The starting design is a 67-residue minibinder that lays its first and third helices against a nucleotidyltransferase family protein from Negativicoccus succinicivorans. All structures and binding changes here are computed predictions, not experimental observations.

Target: MRTLSLSEIKERIIPVCEKYDIPEVYIFGSYADGTARPDSDVDLIIDSTNVQGYLHLIKIKNSMEEQLGKKVDIVTLNALRENANKIFSQEVSKLAKPIFKKEEDRAGKAFGDERVSARGHIPK

Starting binder: SLTAMVVKMNLKILHIVDNIGLTDDEYKATVKLLKNNIKSPKYSKKMKSMFSSTLKFVERKFKEANQ

Modelled complex:
Amino acid sequence: MRTLSLSEIKERIIPVCEKYDIPEVYIFGSYADGTARPDSDVDLIIDSTNVQGYLHLIKIKNSMEEQLGKKVDIVTLNALRENANKIFSQEVSKLAKPIFKKEEDRAGKAFGDERVSARGHIPK
Amino acid sequence: SLTAMVVKMNLKILHIVDNIGLTDDEYKATVKLLKNNIKSPKYSKKMKSMFSSTLKFVERKFKEANQ
Repeated sequence: MRTLSLSEIKERIIPVCEKYDIPEVYIFGSYADGTARPDSDVDLIIDSTNVQGYLHLIKIKNSMEEQLGKKVDIVTLNALRENANKIFSQEVSKLAKPIFKKEEDRAGKAFGDERVSARGHIPK
Repeated sequence: SLTAMVVKMNLKILHIVDNIGLTDDEYKATVKLLKNNIKSPKYSKKMKSMFSSTLKFVERKFKEANQ
């Protein structure tokens, strides 16, 4: 059993994000802070705008685990929003790293070298 | 860091409560843990704020599930 790279994680979750129309994914925990071990969980925050109930969330989790070969824990942005704590949201945004944003129709550049991409922050 | 551990702990509690739910025994243990952390001198005011809002979230979700 080996530790995944962030590049591998980003690449492997794309089919799941496309299948379930997930707009954004962030990573936190040991894979985000560089302390991951071969037996570490992959900790994700997903934009749950298009998640259609609890059964759908289970399918997303299982699909992520299949693609990654790792245990996956998922926190939704809705749960974070319902906590309604600005301090908590700000601290999460400092630690979480963006690893997926729904594919841009500007596949690389807009007006020179600028690429339209999400900032690394979770919406406040 | 300690802040990162506190953030991770609270995020995992949100996940469990919102997506899985707690038994009565798990609820009591979670509330006790959060209350102890809020009182502990080991945590900063910022960290205690995160524990406090998580406690309110847990209490609200459990109450809603038992109505």

On the binder's first helix, Leu11 and Leu14 cover a nonpolar patch that includes target Val75, Leu80 and Phe88, while Lys8 and Lys12 pair with target aspartates. On its third helix, Met50 meets target Phe88, and serines and basic residues line the target's stretch from Glu82 to Glu91.

## Step 1: position 18

Tyrosine in place of Asp18 likely makes the binder tighter than the starting design. The aspartate touches target Ala79 but puts a negative charge near target Glu82. Tyrosine keeps that Ala79 contact, extends to target Asn78 and hydrogen-bonds to Glu82. Longer reach and relief of repulsion may both help. This design becomes the current lead.

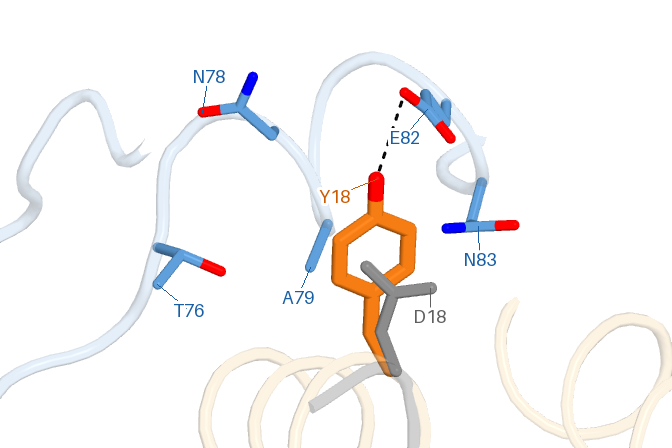
Tyrosine (orange) in place of Asp18 (gray, old binder overlaid on the new pose), with target Asn78, Ala79 and Glu82 in blue. Dashes in these pictures mark polar contacts in a single prediction; only those that persist from model to model count as bonds in the text.

## Step 2: position 14

Introduced into the current lead, glutamine in place of Leu14 is predicted to impair binding severely. Leucine touches target Ala79, Leu80, Asn83 and Phe88, whereas glutamine keeps only Asn83 and Phe88. A polar amide probably fits poorly in this largely greasy hollow.

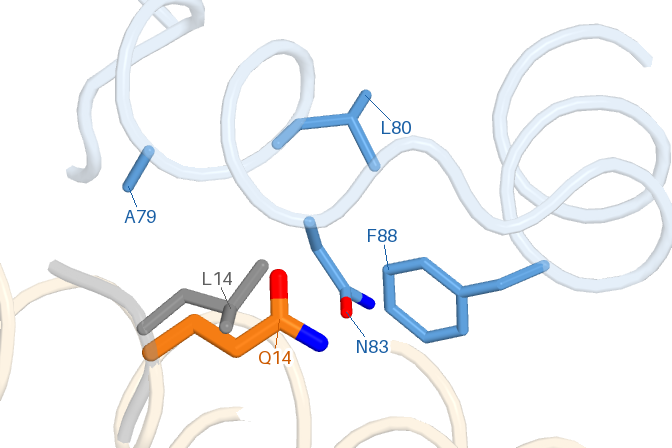
Glutamine in place of Leu14, beside target Ala79, Leu80, Asn83 and Phe88.

## Step 3: position 46

With arginine in place of Lys46, predicted binding improves. Both form a salt bridge with target Glu91 and sit near the like charge of target Lys94. Arginine also rests on target Ile87 and hydrogen-bonds to target Gln90, so its broader charged group seems to serve more partners. The swap carries forward.

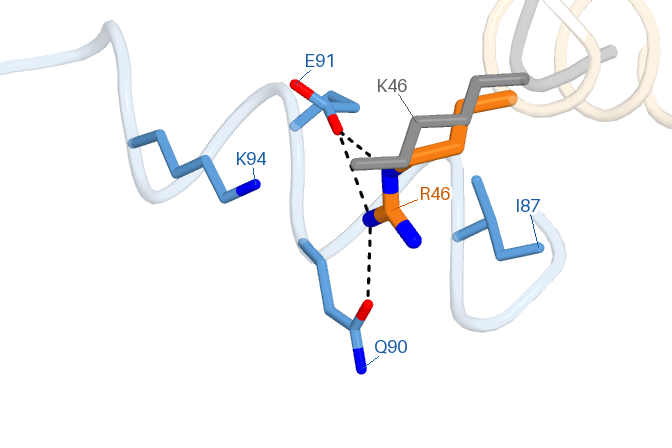
Arginine in place of Lys46, with target Ile87, Gln90, Glu91 and Lys94.

## Step 4: position 8

Glutamate in place of Lys8 is predicted to be detrimental to binding. Contact with target Phe28 survives, but the salt bridge to target Asp43 goes, and the new carboxylate lies near target Asp33. Binder Lys12 picks up Asp43, apparently without making up the loss.

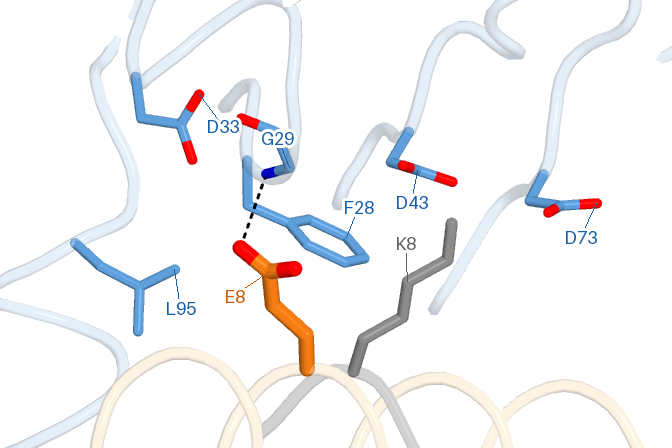
Glutamate in place of Lys8, near target Phe28, Asp33 and Asp43.

## Step 5: position 15

Arginine in place of His15 likely gives a looser binder than the current lead. Histidine lies on target Val75, while arginine shifts to target Ile74 and forms a salt bridge with target Asp73. Binder Asn19 also loses its hydrogen bond to target Thr76. The new charge pair may not repay those losses.

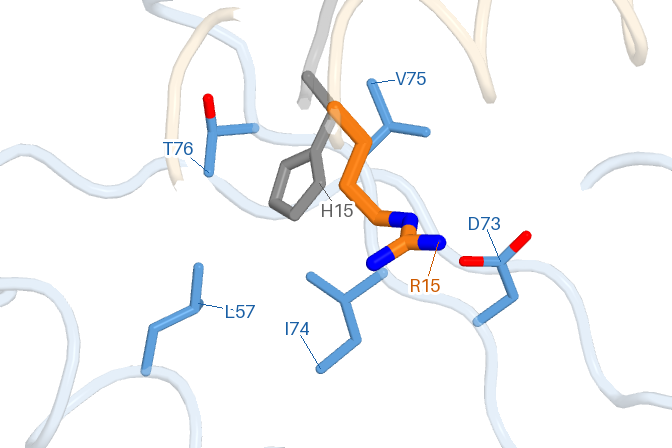
Arginine in place of His15, along target Asp73, Ile74, Val75 and Thr76.

## Step 6: position 14

Introducing valine in place of Leu14 impairs modelled binding. Valine retains target Ala79 but falls short of target Leu80 and Phe88. Together with the glutamine result, this suggests the site needs both nonpolar character and reach.

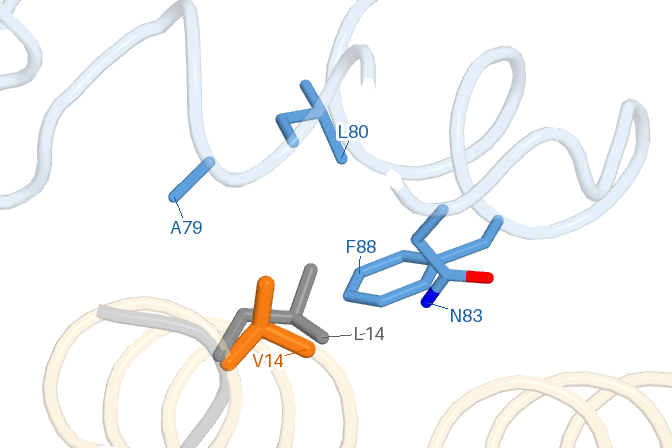
Valine in place of Leu14, with target Ala79, Leu80 and Phe88.

## Step 7: position 50

With aspartate in place of Met50, predicted binding worsens sharply. Methionine lies against target Phe88 and Glu91. The variant cannot be placed reliably, so its contacts are unknown, though a carboxylate would plausibly be unwelcome between an aromatic ring and another acid.

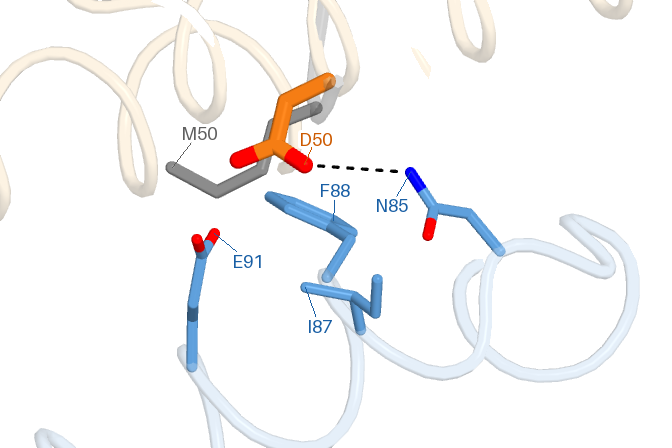
Aspartate in place of Met50, with target Phe88 and Glu91.

## Step 8: position 53

Leucine in place of Ser53 is predicted to be highly detrimental. Serine hydrogen-bonds to the backbone of target Asn85, whereas leucine merely touches that residue. Binder Ser49 loses its hydrogen bonds to Asn85 too, suggesting that the added bulk disrupts a close polar fit at this loop.

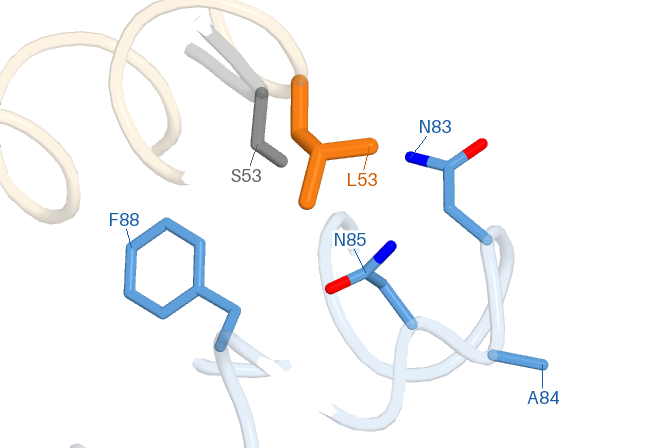
Leucine in place of Ser53, beside target Asn83, Ala84 and Asn85.

## Step 9: position 57

Tyrosine in place of Phe57 likely loosens binding relative to the current lead. The ring stays on target Asn83 and its hydroxyl bonds to target Glu82. However, binder Tyr18 loses its hydrogen bond to Glu82, as does binder Arg60 to Asn83, so the exchange may be a net loss.

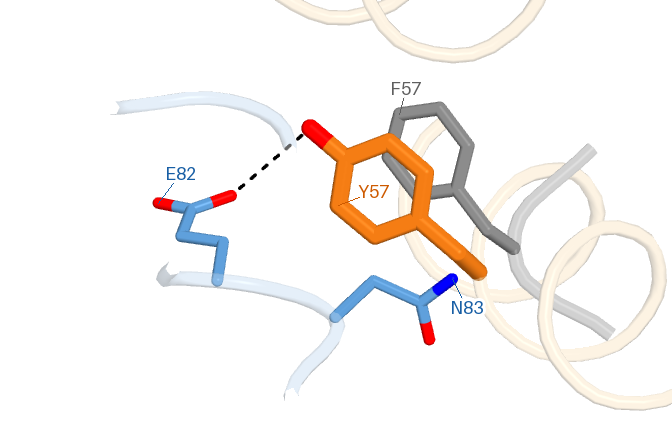
Tyrosine in place of Phe57, with target Glu82 and Asn83.

## Step 10: position 19

In this binder, tyrosine in place of Asn19 is expected to impair binding greatly. Both touch target Leu57 and hydrogen-bond to target Thr76, and tyrosine adds a bond to target Ser48. The contacts do not explain the decline.

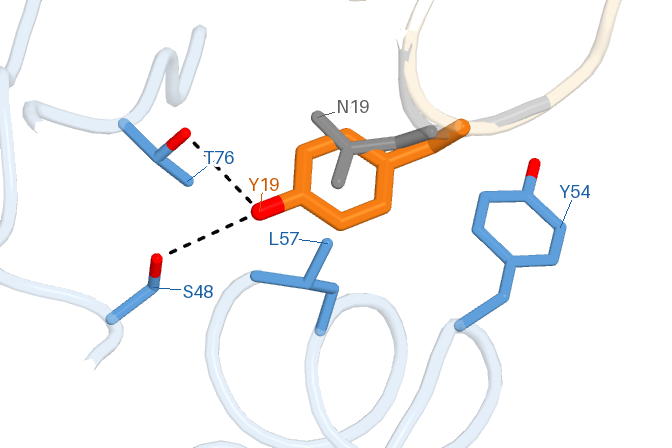
Tyrosine in place of Asn19, among target Ser48, Tyr54, Leu57 and Thr76.

## Step 11: position 18

With asparagine in place of Tyr18, computed binding becomes far worse. Asparagine touches target Ala79 but gives up both packing and hydrogen bonding with target Glu82. Since it is neutral, simply avoiding a negative charge here appears insufficient.

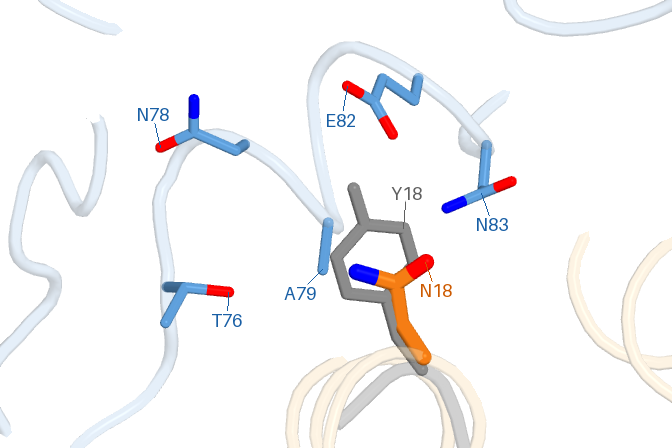
Asparagine in place of Tyr18, near target Asn78, Ala79 and Glu82.

## Step 12: position 10

Leucine in place of Asn10 is predicted to benefit binding. Either residue meets target Phe88, but a hydrocarbon probably suits that ring better than an amide. Elsewhere, binder Ala4 reaches target Leu95, binder Ser53 trades its bond to the backbone of target Asn85 for bonds to target Asn83, and binder Tyr18 loses its hydrogen bond to target Glu82. The swap joins Tyr18 and Arg46 in the current lead.

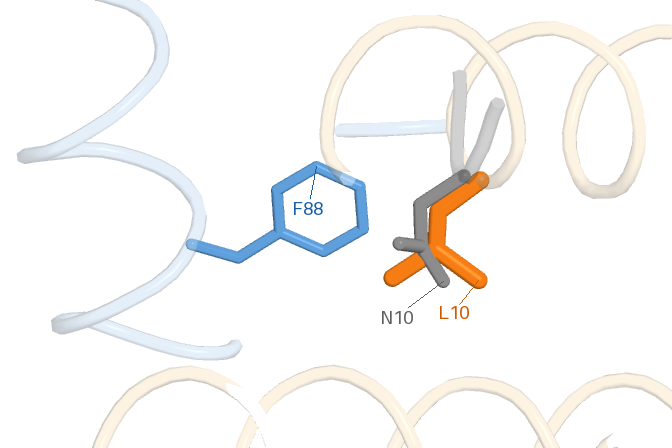
Leucine in place of Asn10, beside target Phe88.

## Step 13: position 50

Serine in place of Met50 likely makes a much looser binder than the current lead. Serine still touches target Phe88 but no longer reaches target Glu91, and binder Leu11 slips off target Leu80. As with aspartate, a short polar group seems a poor substitute for methionine's long nonpolar chain.

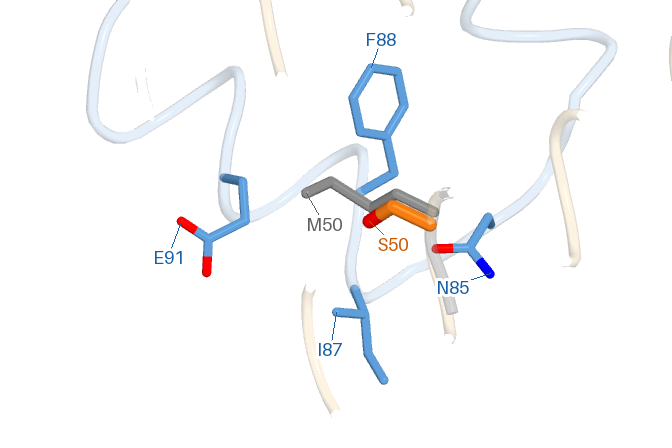
Serine in place of Met50, with target Ile87, Phe88 and Glu91.

## Step 14: position 11

Introducing tyrosine in place of Leu11 impairs predicted binding. Leucine nestles among target Phe28, Val75, Leu80, Phe88 and Val92. Tyrosine leaves Leu80, Phe88 and Val92 and bonds to the backbones of target Leu44 and Asp73, while binder Lys8 loses its salt bridge. The ring probably fits this pocket less well.

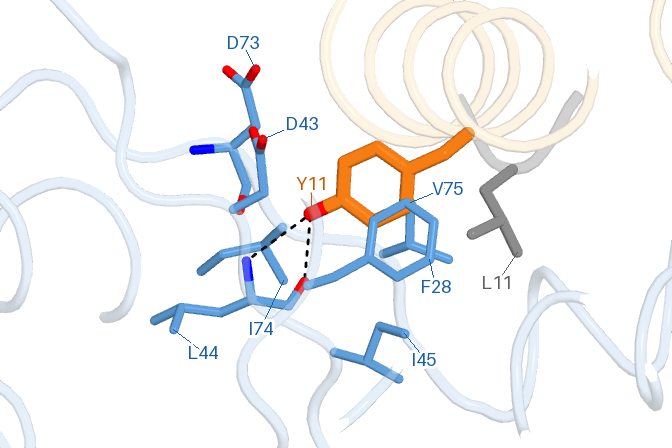
Tyrosine in place of Leu11, among target Phe28, Leu44, Asp73 and Val75.

## Step 15: position 18

With lysine in place of Tyr18, predicted binding holds about level. Lysine keeps the contacts with target Asn78 and Ala79 and replaces packing against target Glu82 with a salt bridge. What it shares with tyrosine, and what aspartate and asparagine lack, appears to be reach. The current lead keeps tyrosine.

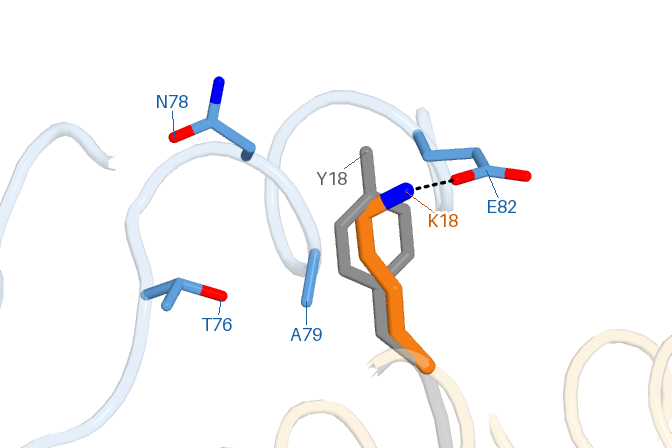
Lysine in place of Tyr18, beside target Asn78, Ala79 and Glu82.

## Step 16: position 49

Asparagine in place of Ser49 is predicted to be roughly neutral for binding. It keeps a side-chain hydrogen bond to target Asn85, loses the one from its own backbone and gains contact with target Ile87. These changes may cancel, and serine stays.

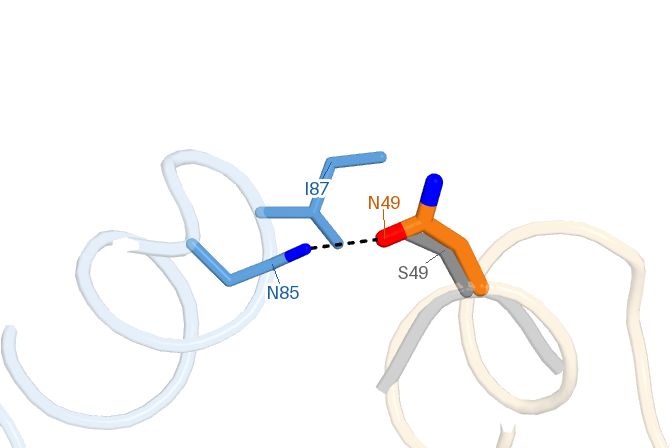
Asparagine in place of Ser49, with target Asn85 and Ile87.

## Step 17: position 8

Leucine in place of Lys8 likely makes the binder looser than the current lead. It preserves contact with target Phe28 but cannot pair with target Asp43. Since glutamate also loses ground here, the positive charge seems to be what matters.

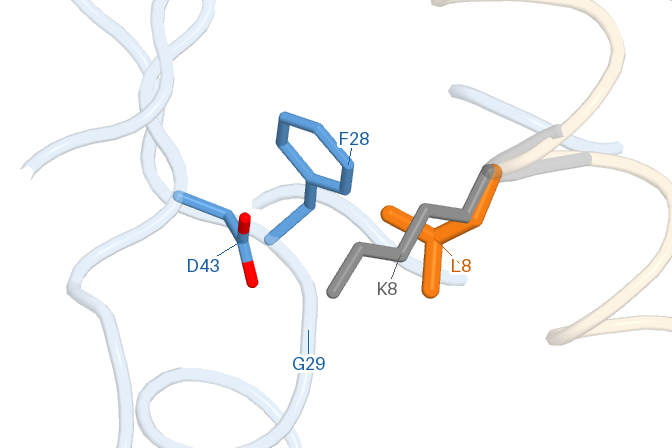
Leucine in place of Lys8, near target Phe28, Gly29 and Asp43.

## The resulting design

The best design carries leucine in place of Asn10, tyrosine in place of Asp18 and arginine in place of Lys46. It is predicted to bind far better than the start, with a confidently modelled interface.

Final binder: SLTAMVVKMLLKILHIVYNIGLTDDEYKATVKLLKNNIKSPKYSKRMKSMFSSTLKFVERKFKEANQ

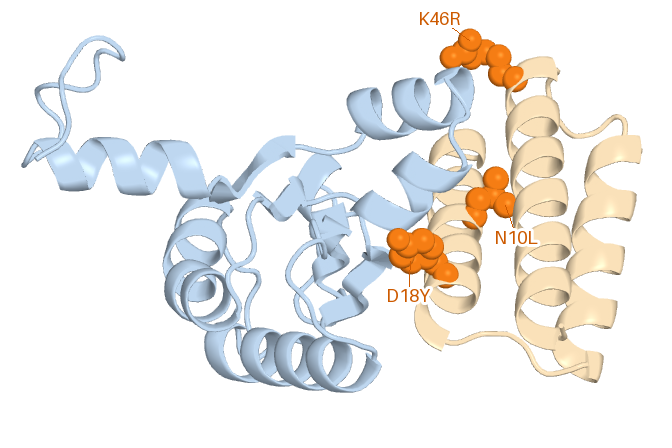
The final complex, with the target pale blue, the binder pale orange and its changed side chains, Leu10, Tyr18 and Arg46, as orange spheres.

The predictions favor a nonpolar centre around target Phe88, supplied by binder leucines at 10, 11 and 14 and methionine at 50. They argue against shorter or polar residues at 14 and 50, and against tyrosine at 11.

Around that centre, they favor lysine at binder position 8 for target Asp43, arginine at 46 for target Gln90 and Glu91, and a long side chain at 18, tyrosine or lysine, for target Glu82. The target's Asn85 loop appears to want small polar partners: serine at binder position 53, and serine or asparagine at 49. Extra polar contacts are no guarantee, as arginine at 15 and tyrosine at 19 or 57 each add one yet weaken predicted binding. At those binder positions, the predictions favor keeping His15, Asn19 and Phe57.